# Tracing side-chain replacements in a minibinder against Peptidase M24

The target was Peptidase M24 from Cupriavidus necator, in a sequence that may represent one domain of the protein. The site was mostly helical, offering small alanines, larger hydrophobic side chains and several acidic groups to a 63-residue minibinder.

Target sequence: MDKPVFDYAARWQRAAALMEQQDVDALLLMKPANLAYFTGDGRPCALALLTRTLHCVVAVPACDLASIRRTSVATELRSFQSEVEMFHGFRDVLKELDLTQATIAIEKNFFDAALYDVFVAHILPKAHVVSATPIVSQLRMLKDVAEMASIKAAAKVADSGMDAVSRALRPGIREIEIAGEAEFAMRKAGAE

Starting binder sequence: GEEEQFKEIVSILKAILEKRRQRMKKMGLSKRLIKKLLYLFADFIAEDNPEIKKELYKFVEKV

Predicted starting complex, target first:
């Protein structure tokens, strides 16, 4: 496969499991890299809320709505014409989802301290606010650990080739015969 | 980021190749045959990922 095919539903399920472990009800994400990780589209000026119940709301500037509809796997899309509308729209989403007093994990290192205070006071005044970093970092690490199975598979195929080389070695053997045995063994191991 | 994760994966794959290179050298295989086998290993390891194949080929070329 030339490009990785990401399973966003699986990413959401793993995020929900970590949220449950840490008593978090939803992730609020604004960093483009994290938006891309969870939804497939990490454009700037967007906001994502991913709930423990696997509902994903993405809000974007109105001019971006048509394009993000084609690229994002979010379960619900919203639009706004200003940052004030974005924050108020998010507050409305929390009310609709019954999350106004929930534990919400946010990307605290995305804001300077003054912006953080304003954001929390006006958008999340009754919520229990925690950092999203422990959950997001752990998910990014789990992705790396899941890729270890692919690396282990590569080592196993290479070992099949090495075993074939070792078995084929004898006085007078031609190099093309050794290479042929290795290639055959690796093709056979990889076909399974 | 993603660039650092890619570099880490490539580094691990290069170590897989280097370990096999050292074993083949101990077996007494010619440098020409070792290089041919390393290219073959790189092909199977990279599968359909052209970015990984490119990096592994660069490594094998310098062996």

All structures and binding outcomes described here were computed by a predictive model, and none was measured at the bench.

In the starting design, binder helix 1 laid I12 on target I151 and I16 on target A155. Binder R20, R23, M24 and M27 gathered around target M162, with the arginines also forming salt bridges to target D159. Binder helix 2 contributed the hydrophobic L33, L37, L40, F41, F44 and I45. Each mutant was made from, and compared with, the working design, meaning the best sequence up to that point.

## E2F+R20Q

The mutant E2F+R20Q ranked better than the starting design. In helix 1, E2 had made no steady target contact, whereas F2 packed against target L18, Q138 and L142. Q20 traded the arginine's salt bridge for a hydrogen bond to the same target D159, stayed against target M162 and also touched target A158.

The pose shifted, bringing new salt bridges from binder K19 to target D159 and from binder R23 to target D163. Binder S30, L33 and L40 lost contact with target E175, I178 and A182, respectively. Added hydrophobic burial and rearranged charge pairs may have outweighed those losses, although neither replacement can be credited alone. Both were carried forward.

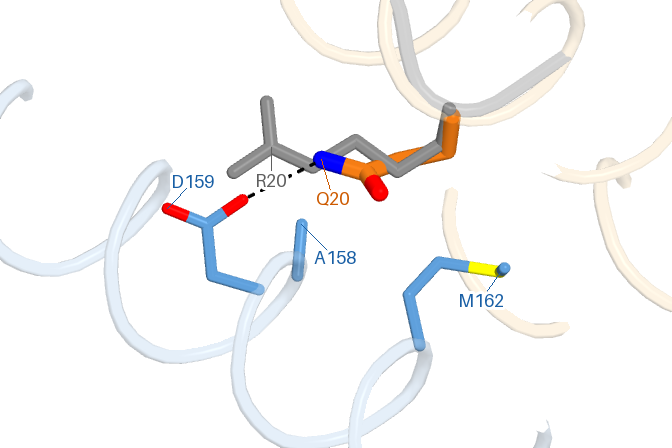
R20Q near target A158, D159 and M162, with the old binder laid onto the new pose, the old side chain gray, the new one orange and target residues blue. Dashes in these pictures mark polar contacts in a single prediction; the text goes by what most predictions agree on, which may be fewer bonds.

## Q20M+R23L

Q20M+R23L scored below the working design and was dropped. Binder Q20 had hydrogen-bonded to target D159, and R23 had paired with target D159 and D163. The mutant could not be placed confidently, so its contacts are unknown. Methionine and leucine might suit the neighboring target M162, but neither can supply those polar interactions, which plausibly left the acidic groups short of partners.

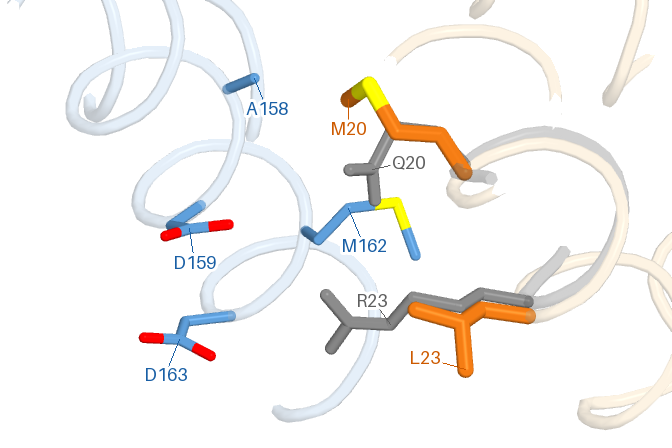
Q20M+R23L beside target A158, D159, M162 and D163.

## R23K+D48F

The calculation disfavored R23K+D48F, and neither replacement was kept. K23 still lay against target M162 but lacked the arginine's salt bridges to target D159 and D163. The pose moved, and binder K19 also lost its bridge to target D159. Binder loop position 48 made no steady target contact as either aspartate or phenylalanine.

Lysine preserves charge, but arginine's longer reach and broad guanidinium group are better suited to spanning neighboring carboxylates. That is a reasonable explanation here, though an indirect effect of D48F cannot be excluded.

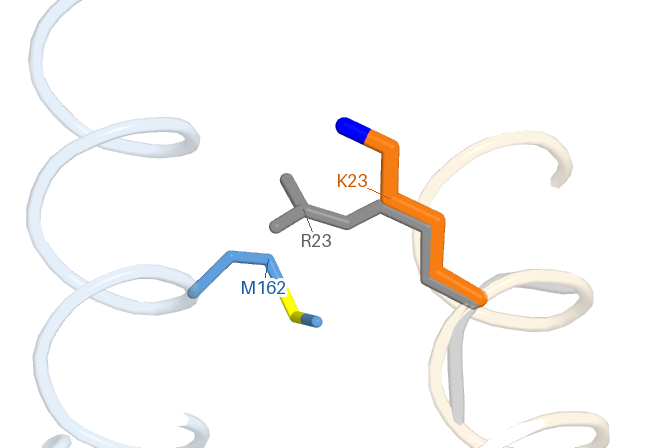
R23K next to target M162, with the old binder superimposed on the new pose.

## M24R+E47S

M24R+E47S ranked far worse than the working design, which stayed as it was. Binder M24 in helix 1 had rested on target M162, while binder E47, in a loop, had formed a salt bridge with target K143. No reliable pose emerged for the mutant. Arginine brought charge to a hydrophobic contact and serine removed the charge needed for an ion pair, so either could have been costly.

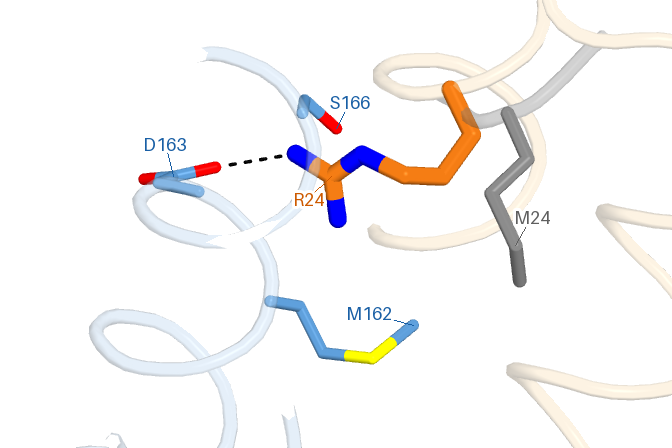
M24R with target M162, D163 and S166.

## I12E

I12E scored about level with the working design and was not adopted. Glutamate touched target I151 from helix 1, as isoleucine had, while binder F44 lost its contact with target V157. Position 12 may be exposed enough for glutamate's methylene groups to lie on the target while its carboxylate remains in water.

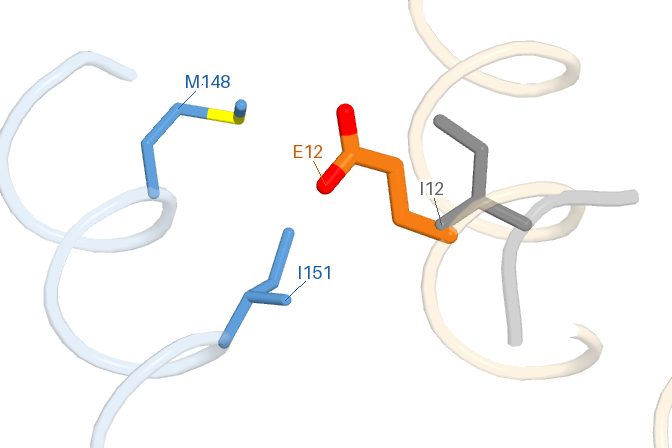
I12E beside target M148 and I151.

## L37Y+E51H

L37Y+E51H was predicted to destabilize the complex greatly and was discarded. L37 in helix 2 had fitted against target V165 and A179, and E51 in helix 3 had touched target M141. The mutant's placement was too uncertain to read new contacts. Tyrosine may have been too bulky for the leucine's space, but the accompanying histidine prevents a firm assignment.

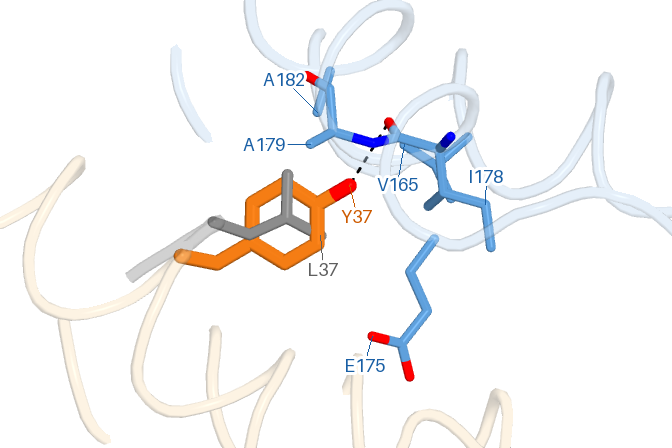
L37Y among target V165, E175, I178, A179 and A182.

## M24L+L40Y

With M24L+L40Y, the binder scored far below the working design, and the pair was rejected. Binder M24 had contacted target M162, and L40 in helix 2 had lain against target E183 and M186. The prediction gave no trustworthy arrangement afterward. Shape is a possible cause: leucine branches where methionine is slender and flexible, and tyrosine needs more room than leucine.

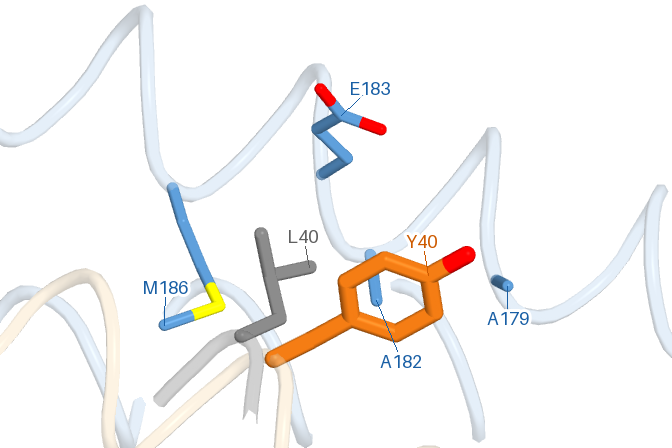
L40Y near target A179, A182, E183 and M186.

## I45S

The single replacement I45S was strongly disfavored by the calculation, so isoleucine stayed. From helix 2, I45 had packed against target A154, and with serine there the binder had no dependable pose. Here the effect belongs to one position. An alanine on a target helix leaves room for a larger nonpolar partner, and small, polar serine probably failed to cover that surface. It may also have weakened the binder's own helix.

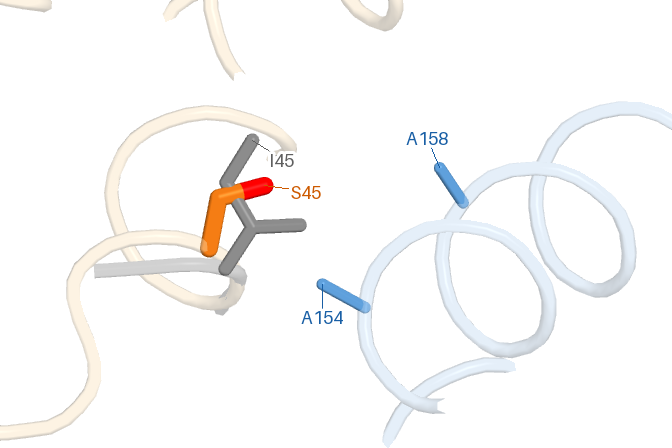
I45S by target A154 and A158, with the mutant laid onto the earlier design's pose.

## L37E+L40Y

L37E+L40Y ranked far worse and left the working design unchanged. These helix 2 leucines had covered target V165, A179, E183 and M186, and the mutant could not be positioned with confidence. Burying glutamate against valine and alanine would be expected to cost hydration without providing a charge partner. Every mutant altering binder L37 or L40 had now fared much worse, suggesting that leucine suited both sites, although neither was changed alone.

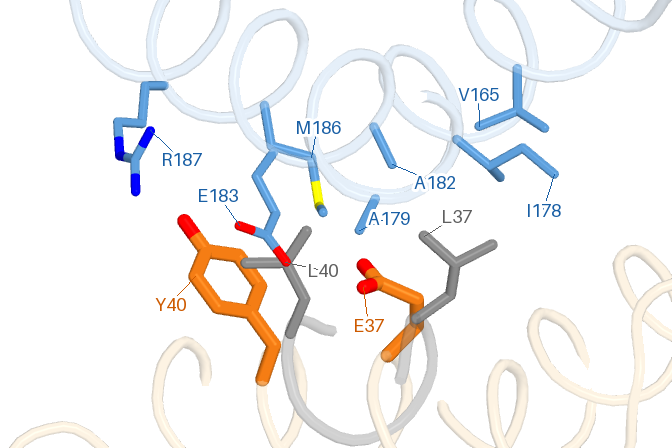
L37E+L40Y facing target V165, A179, E183 and M186.

## F2E+Q20H

F2E+Q20H scored below the working design and was set aside. Restoring glutamate removed the ring that had met target L18, Q138 and L142. Histidine replaced the glutamine that had touched target A158 and M162 while hydrogen-bonding to target D159. With no reliable new pose, the cause remains an inference: lost hydrophobic packing, a rigid ring unable to reproduce glutamine's geometry, or both.

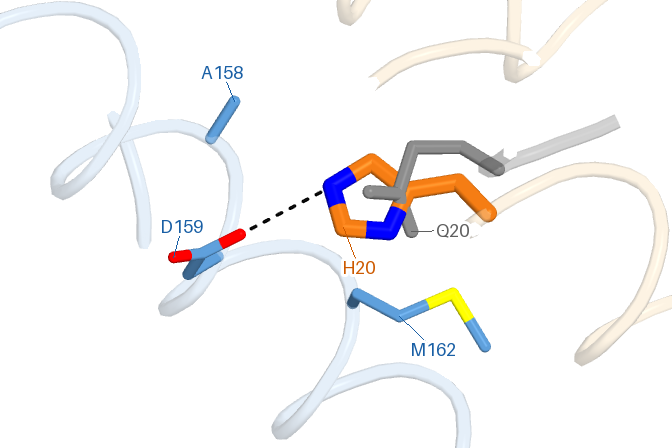
Q20H alongside target A158, D159 and M162.

## F2Y+N49Y

The pair F2Y+N49Y was predicted to destabilize the complex and was not retained. Binder F2 had sat against target L18, Q138 and L142, while loop residue N49 had only grazed target M141, L142 and K143. The new contacts could not be established. An added hydroxyl near the target leucines or a bulky ring in the binder loop might have interfered, but the old contacts do not settle this.

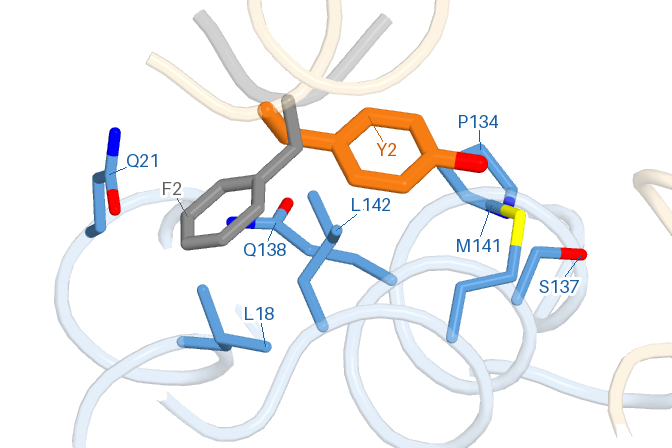
F2Y with surrounding target residues including L18, Q138, M141 and L142.

## Q20Y+M27T

Q20Y+M27T ranked worse, and the working design stood. Binder Q20 had bonded to target D159, and M27, farther along helix 1, had spread over target M162, V165, S166 and L169. The mutant's pose was uncertain. Tyrosine may have crowded the glutamine's site, while threonine offers less nonpolar reach than methionine and is less comfortable in a helix.

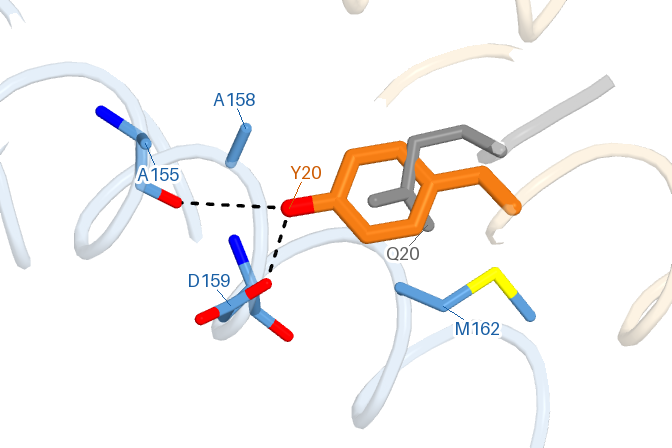
Q20Y near target A155, A158, D159 and M162.

## Q5R

Q5R was favored by the calculation and joined E2F+R20Q in the working design. In helix 1, Q5 had touched target V145. In a shifted pose, R5 packed against target R140 and hydrogen-bonded to the backbone of target R140 and L142, while binder F2 lost contact with target L142.

An arginine beside another arginine may look unpromising from charge alone. Backbone carbonyls, however, are good acceptors for a guanidinium group, and reaching them probably accounted for the gain.

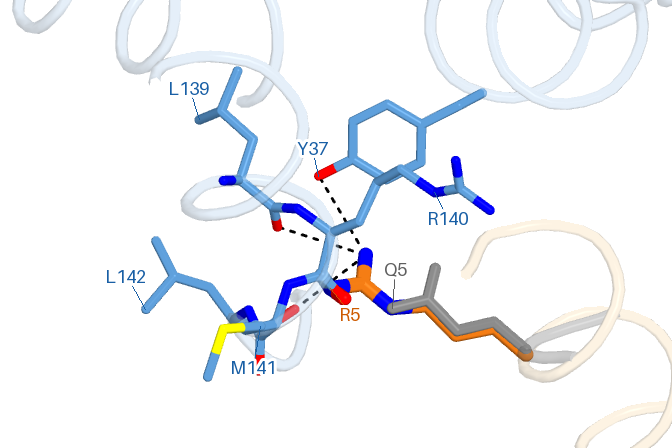
Q5R near target L139, R140, M141 and L142, with the old binder overlaid on the new pose.

## I12L+M27L

I12L+M27L scored above the working design, and both helix 1 replacements were carried forward. L12 kept the contact with target I151. L27 retained target M162, S166 and L169 but no longer reached target V165. As the pose adjusted, binder F2 picked up target Q138 and L142, and binder F44 lost target V157.

The local contacts do not clearly explain the improvement. Leucine's helix-forming tendency or a better overall seating may have helped, and the contributions of the replacements cannot be separated.

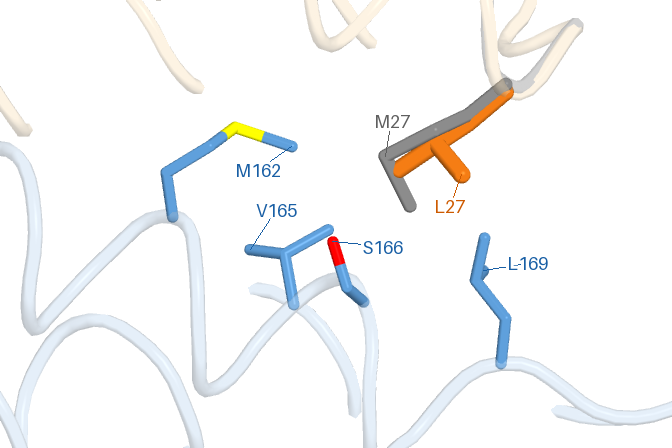
M27L among target M162, V165, S166 and L169, with the old binder laid onto the new pose.

## I9K

I9K was predicted to stabilize the complex and entered the working design. I9 in helix 1 had contacted target M148, whereas K9 lay against target I151, a reminder that lysine has a hydrocarbon stem as well as a charged tip. Binder R5 gained a salt bridge to target D144 but also came close to the like charge of target R140, and binder F2 left target Q138 and L142. Since K9 formed no salt bridge itself, the benefit may have been partly indirect.

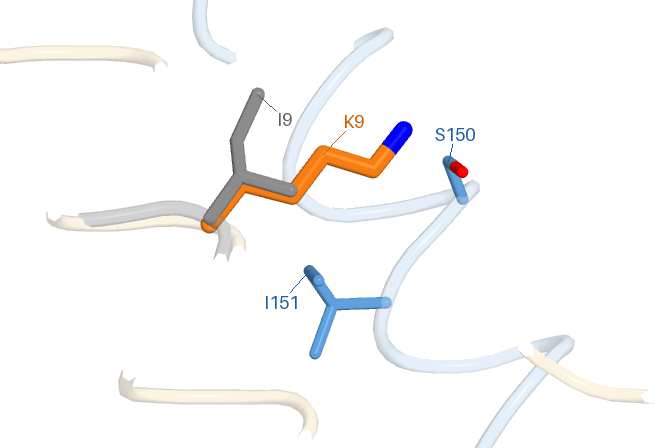
I9K beside target S150 and I151, with the old binder superimposed on the new pose.

## K19R+F44I

The calculation was about indifferent to K19R+F44I, so the pair was not taken up. R19 in helix 1 preserved lysine's salt bridge to target D159. I44 in helix 2 met target E183, M186 and R187, just as phenylalanine had. Each new side chain apparently did its predecessor's job, although opposing effects could have canceled.

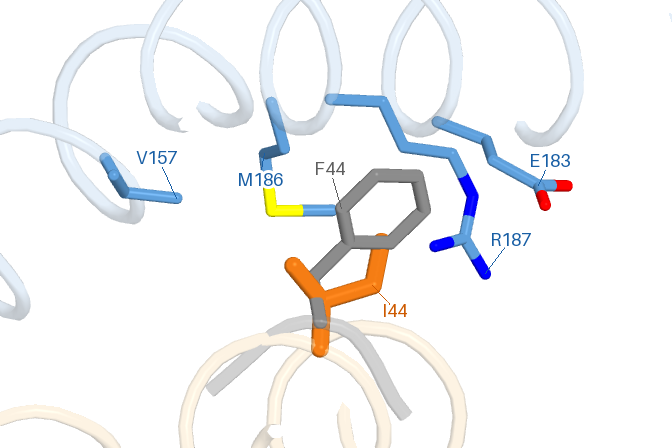
F44I with target V157, E183, M186 and R187.

## L12Y

L12Y ranked about the same as the working design, and leucine remained. Tyrosine maintained the contact with target I151, while binder L13 lost that contact and binder L27 lost target M162. Isoleucine, glutamate, leucine and tyrosine had all touched the same target residue from position 12, consistent with a permissive spot at the interface edge.

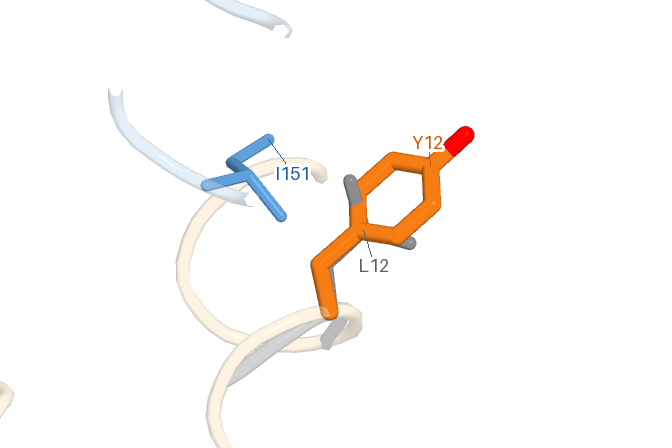
L12Y next to target I151, with the old binder overlaid on the new pose.

## R23Y+L27T

R23Y+L27T scored far below the working design and was not kept. Binder R23 had bridged to target D159 and D163, L27 had covered target S166 and L169, and both had leaned on target M162. No convincing placement was found for the mutant. Losing charge pairing and nonpolar coverage on adjacent turns of helix 1 is a plausible cause, in keeping with the earlier mutants containing R23L, R23K or M27T.

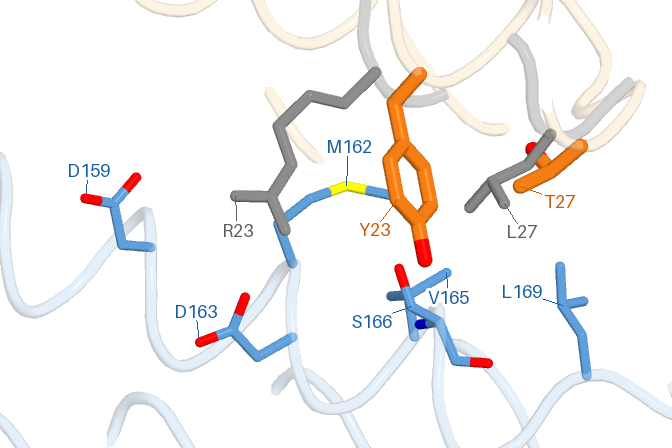
R23Y+L27T near target D159, M162, D163, S166 and L169, with the mutant laid onto the earlier design's pose.

## The resulting design and what the target favors

The best design carried E2F+Q5R+I9K+I12L+R20Q+M27L. It ranked far better than the start, and its interface was predicted with confidence.

Final binder sequence: GFEERFKEKVSLLKAILEKQRQRMKKLGLSKRLIKKLLYLFADFIAEDNPEIKKELYKFVEKV

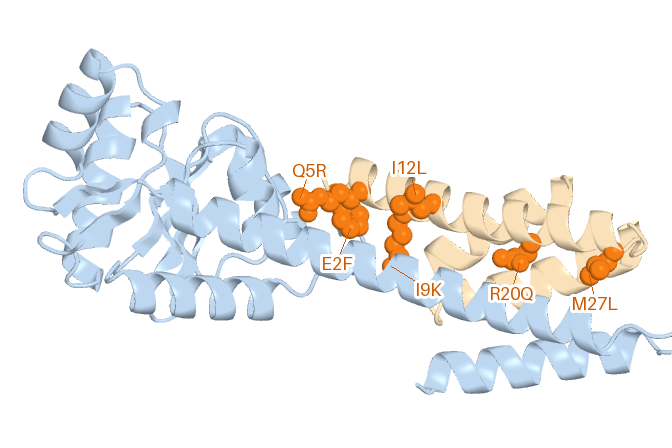
The whole final complex, with the target pale blue, the binder pale orange and side chains that differ from the start shown as orange spheres.

The predictions favored a hydrophobic face built from binder helices 1 and 2. Binder M24, L27 and F41 gathered around target M162, L37 and L40 covered target I178, A179, E183 and M186, and I16 and I45 met target A154. The evidence for a substantial nonpolar side chain was clearest at binder position 45. Binder I16 and F41 were never varied, nor was R32, which paired with target E175.

Beside that face, the predictions favored polar partners for target D159 and D163: a positive residue at binder position 19, glutamine at 20 and arginine at 23. Arginine at binder position 5, finally paired with target D144, and lysine at 9, against target I151, each helped as single replacements. Binder position 12 accepted varied chemistry, 44 appeared to accept isoleucine, and F2 had no steady contact in the final interface.

The changes to avoid, by these predictions, were serine at binder position 45 and, on the less direct evidence of paired replacements, loss of arginine at 23, methionine or rings at 20, arginine or leucine at 24, threonine at 27, glutamate or tyrosine at 37, and tyrosine at 40.